Designing a nanobody against Escherichia coli YfcL

The nanobody covers a mostly helical surface of YfcL, an uncharacterized protein from Escherichia coli, where nonpolar side chains lie among charged ones. All structures and outcomes here are predicted by computation, and none has been checked in the laboratory.

Target sequence: MIAEFESRILALIDGMVDHASDDELFASGYLRGHLTLAIAELESGDDHSAQAVHTTVSQSLEKAIGAGELSPRDQALVTDMWENLFQQASQQ

Starting nanobody: QLQLVESGGGLVQAGGSMRLSCAASGTISGSLMGWHRQAPGKQRELVAKIFGGATAYDDSVKGRFTISRDNTKNTVYLQMNSLKVEDTAVYYCAAITRSSDYKTYWGQGTQVTVSS

Modelled complex:
């Protein structure tokens, strides 16, 4: 279920923000927004797989980066955190 | 260039509640916002911080304090419940921009005094 997958990712985020560095808090809050938007988009469609979540969130991030929303340092931070969270949520 | 003005401080009895506000002169949606405090003779310390929907708290206030923000009003709040004498300090609002350069902006502070 897409909702269960979202919940796993959000739980991982909530676990890391306890004592989070400023970078970690920023990246987790930034990703939370993109994840929420991606899940809303996917709920209206036919593909509710984990891979669809990965693709949709990754495309949303690429669009924001192309629009100049993030410094190069923050781009790496957010992208690395997203891949790590996705891998962890997928292993459950 | 971003100016931050704290308000809502004052005297409160232990066990009481108080809400601090921090009004920003401009957009805060792209900034990491936080509350810090400095008790007499001590270093300024982090109390709470927020970006987007993510929040973090110092262990000493977790479960008692809640940070929130209203981006449409460019305002950050700190709801303080179950106040202790040890919470007595000057409370400062901070903003860290994350756009082209990581500047930290500070307010002038608001005094919170918790009496027993």
């Amino acid at each position: 279920m897409i909702a269960e997958f979202e919940s796993r990712i959000l739980a991982l985020i909530d676990g890391m923000v306890d004592h989070a560095s400023d970078d970690e808090l920023f990246a987790s809050g930034y990703l939370r927004g993109h994840l929420t938007l991606a899940i809303a988009e996917l709920e209206s469609g036919d593909d509710h797989s984990a891979q669809a979540v990965h693709t949709t969130v990754s495309q949303s991030l690429e669009k924001a980066i192309g629009a100049g929303e993030l410094s190069p340092r923050d781009q790496a931070l957010v992208t690395d955190m997203w891949e790590n969270l996705f891998q962890q949520a997928s292993q459950q | 260039q971003l100016q931050l003005v704290e308000s809502g401080g004052g005297l409160v009895q232990a066990g009481g509640s108080m809400r601090l506000s921090c009004a920003a002169s401009g957009t805060i949606s792209g900034s990491l916002m936080g509350w810090h405090r400095q008790a007499p003779g001590k270093q300024r310390e982090l109390v709470a911080k927020i970006f987007g929907g993510a929040t973090a708290y110092d262990d000493s206030v977790k479960g008692r304090f809640t940070i929130s923000r209203d981006n449409t009003k460019n305002t950050v709040y700190l709801q303080m419940n179950s106040l202790k004498v040890e919470d007595t300090a000057v409370y400062y609002c901070a903003a860290i921009t994350r756009s082209s350069d990581y500047k930290t902006y500070w307010g002038q502070g608001t005094q919170v005094t918790v009496s027993s």

Numbering is sequential along each chain and follows no antibody scheme.

Problem: The first candidate makes the CDR2 swaps G52R, G53E and A54L. How does it compare with the start?

Solution: It ranks better and becomes the best design so far. Where the glycines offered little, Arg52 lies against target Tyr30 and Glu53 forms a salt bridge with target Arg32. Ala54 met only target Leu25, whereas Leu54 also covers Val17, Ser28 and Gly29. Binder Tyr102 loses its hydrogen bonds. Added packing and charge pairing probably outweigh that loss, but no single swap can be credited.

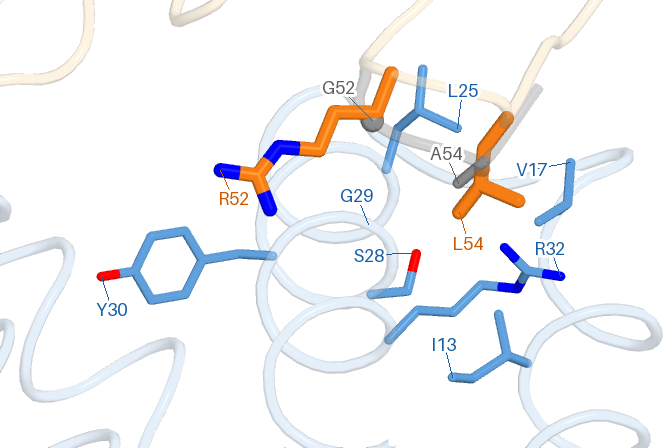
A54L and G52R near target Val17, Leu25 and Tyr30, with old side chains gray, new ones orange and target residues blue. These views use one predicted model apiece and draw its polar contacts as dashes; the discussion ignores those that don't recur across predictions.

Problem: What follows from shortening the acidic CDR2 side chain with E53D?

Solution: The candidate ranks about the same, so Glu53 stays. Asp53 gives up packing against target Arg32 but keeps the salt bridge, suggesting that either length serves.

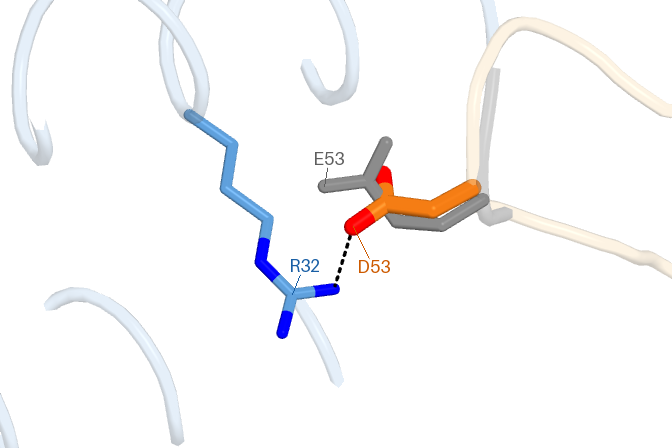
E53D beside target Arg32.

Problem: How does R52L, which removes a CDR2 charge, fare?

Solution: It ranks slightly worse and is dropped. Leu52 rests on target Gly29 instead of Tyr30, and binder Glu53 stops packing against target Arg32. Arginine's longer reach may suit this spot.

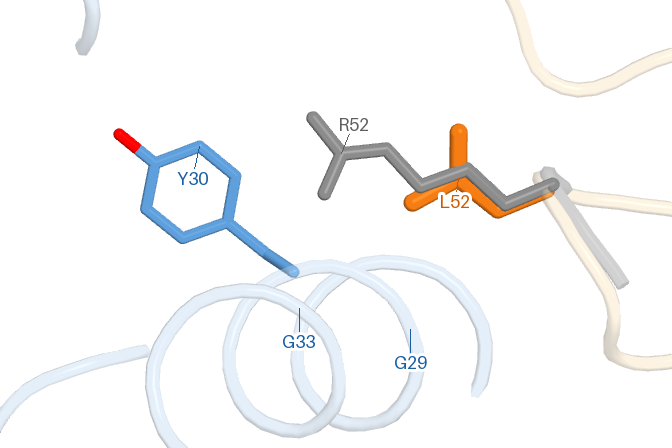
R52L near target Gly29, Tyr30 and Gly33.

Problem: What does a little more CDR2 bulk, through A56V, do?

Solution: This candidate is expected to be a slightly stronger binder and is kept. Ala56 only grazed target Val17, while valine settles against target Leu25, plausibly burying more nonpolar surface. Binder Asp59 and Tyr102 also gain hydrogen bonds, although Leu54 loses touch with target Val17.

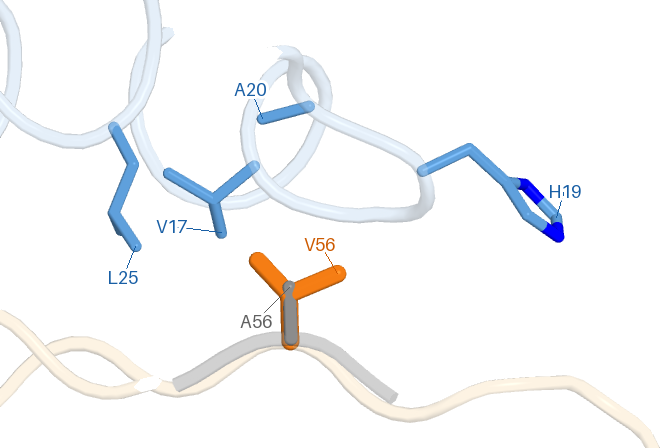
A56V among target Val17, His19, Ala20 and Leu25.

Problem: S100D puts a negative charge in CDR3. Where does it rank?

Solution: It ranks better and is carried forward. Neither serine nor aspartate has a lasting contact with the target, so the contacts do not explain the gain.

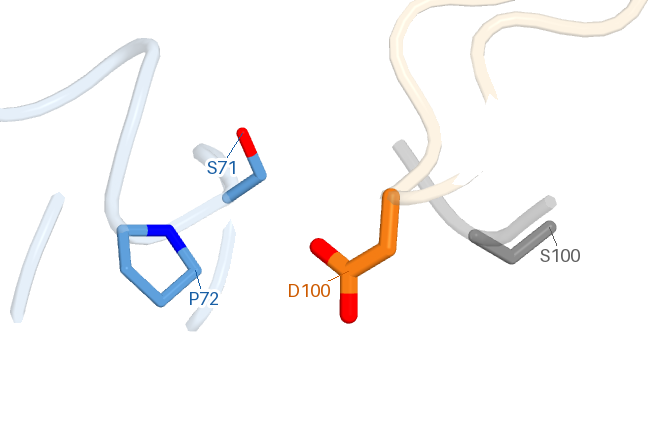
S100D near target Ser71 and Pro72, with the old binder laid onto the new pose.

Problem: What comes of pairing L32I in CDR1 with T55I in CDR2?

Solution: The pair ranks slightly better, and both swaps stay. Binder Ile32 retains leucine's contacts with target Asp22 and Leu25 and adds Phe26, while binder position 55 just brushes target Val17 either way. The added nonpolar contact may help, but neither swap is tested alone.

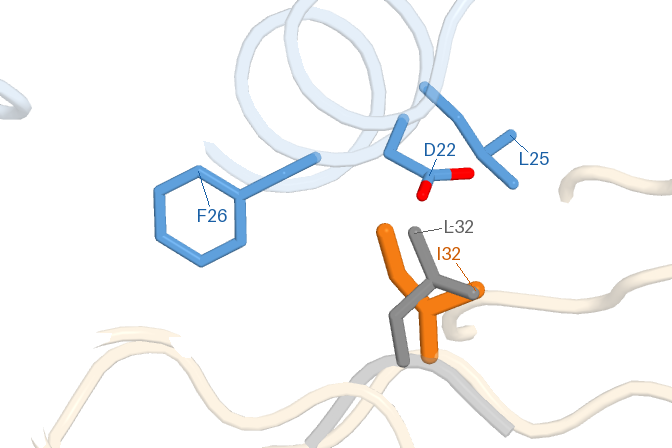
L32I beside target Asp22, Leu25 and Phe26.

Problem: Y102T removes an aromatic ring from CDR3. What is the effect?

Solution: The ranking hardly moves, and Tyr102 stays. Tyrosine hydrogen-bonds to target Ser71 and Asp74 and leans on Arg73 and Asp74, whereas threonine holds no stable contact. Those bonds may add little because water can satisfy the same groups.

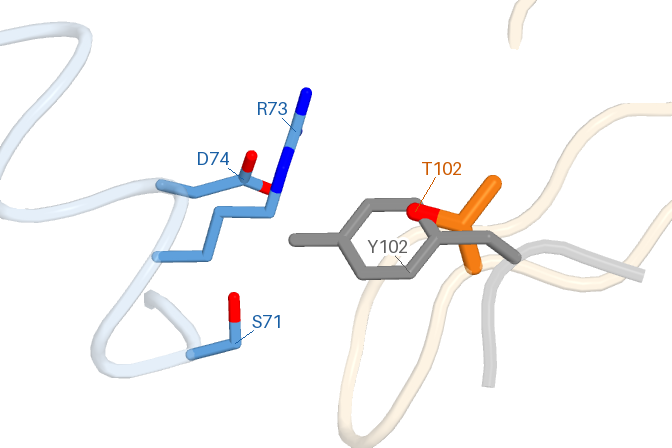
Y102T near target Ser71, Arg73 and Asp74.

Problem: How does the polar CDR2 swap V56S compare with the best design so far?

Solution: It ranks about level and is not adopted. Valine's packing against target Val17 and Leu25 gives way to a hydrogen bond with the Val17 backbone, perhaps a roughly even trade.

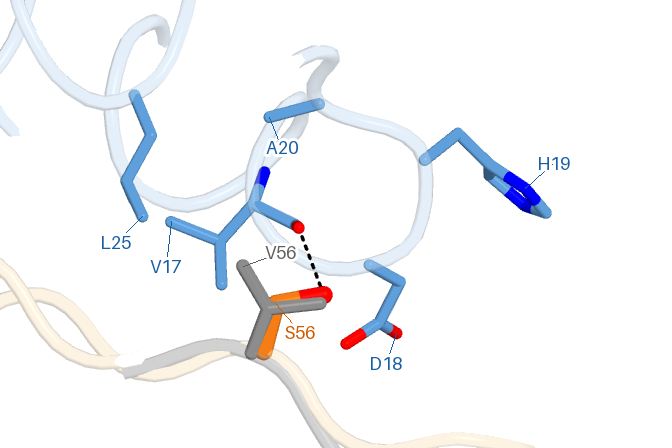
V56S near target Val17, Asp18 and Leu25.

Problem: What happens when K49L makes the start of CDR2 nonpolar?

Solution: A far weaker binder is expected, so Lys49 stays. Lysine forms a salt bridge with target Asp22, hydrogen-bonds to the backbone of target Ala20 and lies along Leu25. Leucine can make neither polar link, which may be why the candidate cannot be reliably placed on the target.

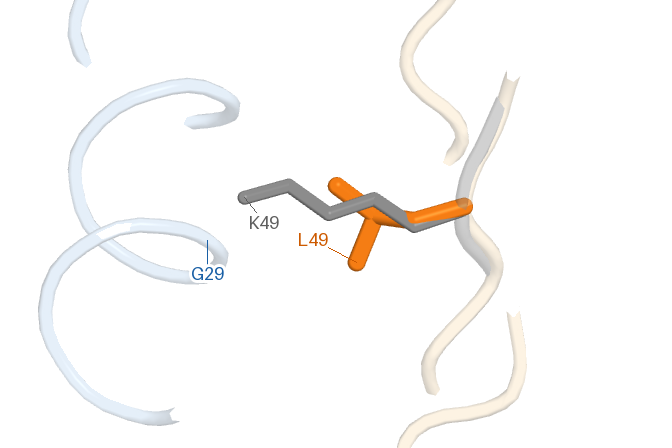
K49L with target Gly29, the old binder laid onto the new pose.

Problem: L54I moves a side-chain branch in CDR2. How does this candidate do?

Solution: It ranks worse and is set aside. Ile54 still touches target Val17 and Leu25 but misses Ser28 and Gly29, and binder Arg52 and Val56 lose packing too. Leucine, branching farther from the backbone, seems to fit this helix face better.

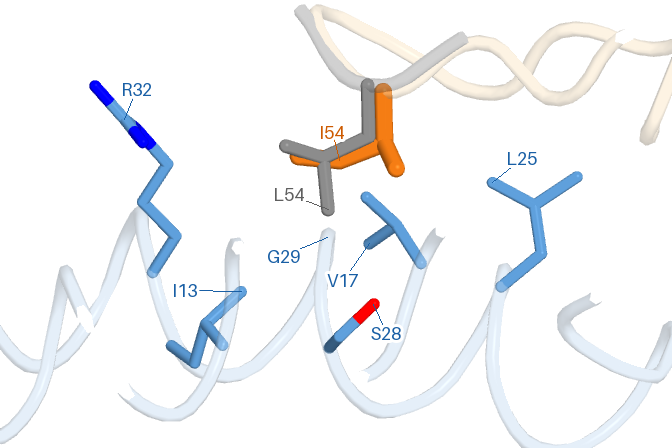
L54I near target Val17, Leu25, Ser28 and Gly29.

Problem: What results from combining R52L and L54A in CDR2?

Solution: The candidate ranks far worse, and neither swap is kept. Leu52 again trades target Tyr30 for Gly29, and Ala54 reaches only target Val17. R52L alone cost little in an earlier design, which points to the loss of Leu54 or to the two swaps acting together.

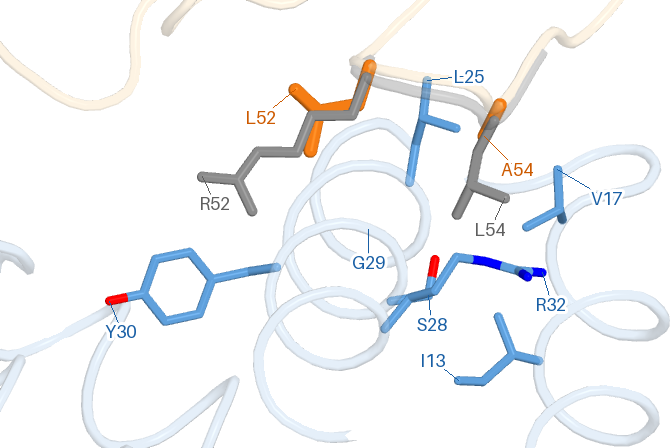
L54A and R52L near target Val17, Leu25, Gly29 and Tyr30.

Problem: Where does a larger CDR2 side chain, from V56L, leave the design?

Solution: Its rank is essentially unchanged, and Val56 stays. Leu56 keeps target Val17 but exchanges Leu25 for Asp18, while binder Lys49 loses its hydrogen bond to target Ala20. The extra bulk appears only to rearrange contacts.

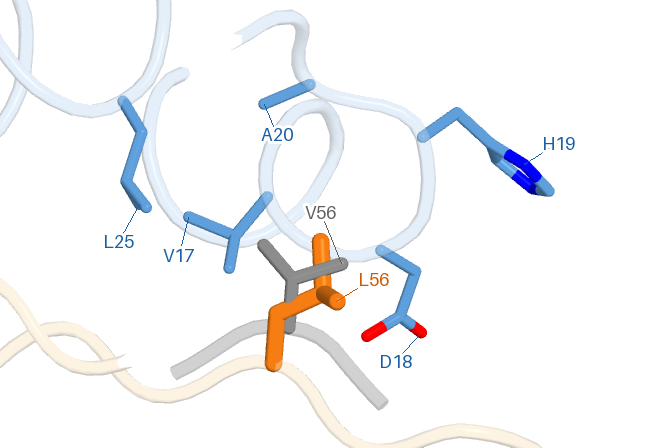
V56L near target Val17, Asp18, Ala20 and Leu25.

Problem: I96H brings a polar ring into CDR3. What is predicted?

Solution: A slightly stronger binder is expected, making this the best design so far. Isoleucine scarcely reached target Asp22, whereas histidine sits against it and is plausibly a more suitable neighbor for a carboxylate.

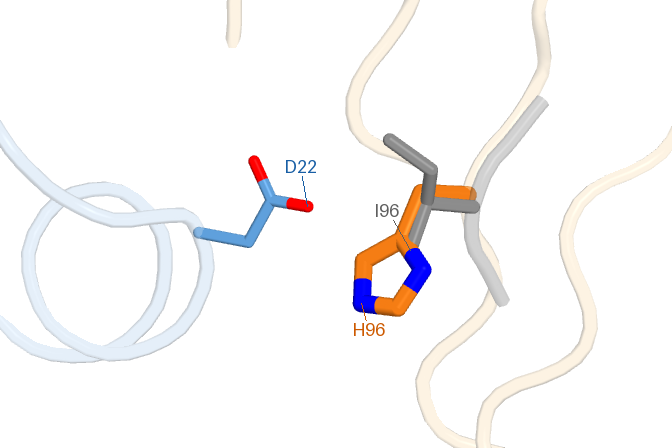
I96H beside target Asp22.

Problem: How do R52L, V56S and Y102T behave together?

Solution: They rank far worse and are discarded. Arg52, by now hydrogen-bonded to the backbone of target Gly29, yields to a leucine that merely rests there. Ser56 bonds to the backbone of target Val17 and Asp18 but leaves Leu25, and Thr102 loses tyrosine's contacts. Binder Asp59 also releases target His19. Each swap cost little or nothing in earlier designs, so these contacts may cover for one another.

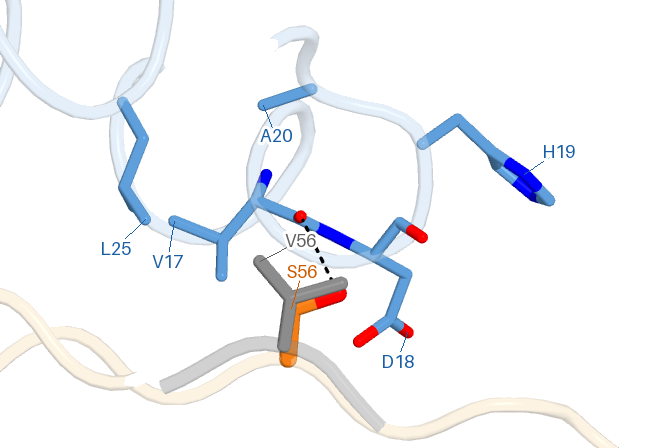
V56S near target Val17, Asp18, His19 and Leu25.

Problem: A candidate carries I32R in CDR1 and R98Y in CDR3. How does it rank?

Solution: It ranks far worse, has no dependable position on the target, and is dropped. Binder Ile32 nestled against target Asp22, Leu25 and Phe26, while Arg98 formed salt bridges with target Asp23 and Asp74. Crowding at the first site, lost charge pairing at the second, or both could be responsible.

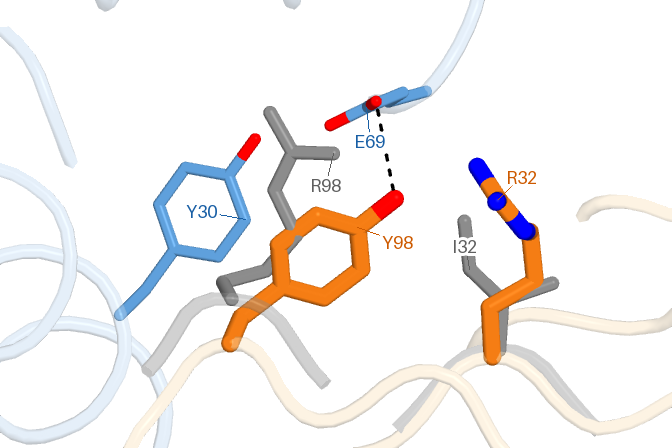
R98Y and I32R with target Tyr30 and Glu69, the old binder laid onto the new pose.

Problem: What about S31K in CDR1 with L54A and V56S in CDR2?

Solution: This candidate is expected to be a weaker binder and is not kept. Binder position 31 makes no firm contact before or after. Ala54 touches only target Leu25, Ser56 trades packing for a hydrogen bond to the backbone of target Val17, and binder Glu53 loses its salt bridge. Thinner nonpolar cover is a likely cause, though the swaps' shares are unknown.

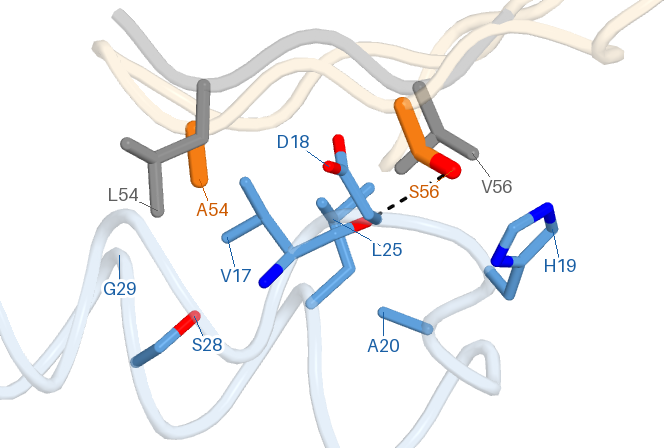
L54A and V56S near target Val17, Leu25, Ser28 and Gly29.

The best design overall carries L32I, G52R, G53E, A54L, T55I, A56V, I96H and S100D. It ranks far better than the start, and its interface is predicted with confidence.

Final nanobody: QLQLVESGGGLVQAGGSMRLSCAASGTISGSIMGWHRQAPGKQRELVAKIFRELIVYDDSVKGRFTISRDNTKNTVYLQMNSLKVEDTAVYYCAAHTRSDDYKTYWGQGTQVTVSS

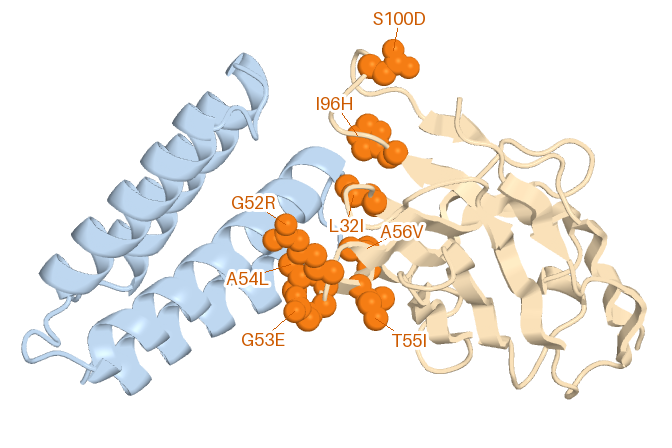
The final complex, with the target pale blue, the binder pale orange and side chains that differ from the start as orange spheres.

The predictions favor nonpolar cover over target Val17, Leu25, Phe26 and Gly29, supplied by binder Ile32, Phe51, Leu54 and Val56. Position 54 prefers leucine's shape, while position 56 also tolerates leucine or serine as a lone swap.

Around that patch they favor complementary charges: binder Lys49 with target Asp22, binder Arg98 with target Asp23 and Asp74, and an acid at binder position 53 with target Arg32. Of these, Lys49 has the clearest support. Binder Arg52 and His96 offer small advantages, and Asp100 helps without an evident contact. The changes to avoid are making position 49 nonpolar, shrinking or reshaping Leu54, combining I32R with R98Y, and stacking swaps on the assumption that what is tolerated singly will be tolerated together.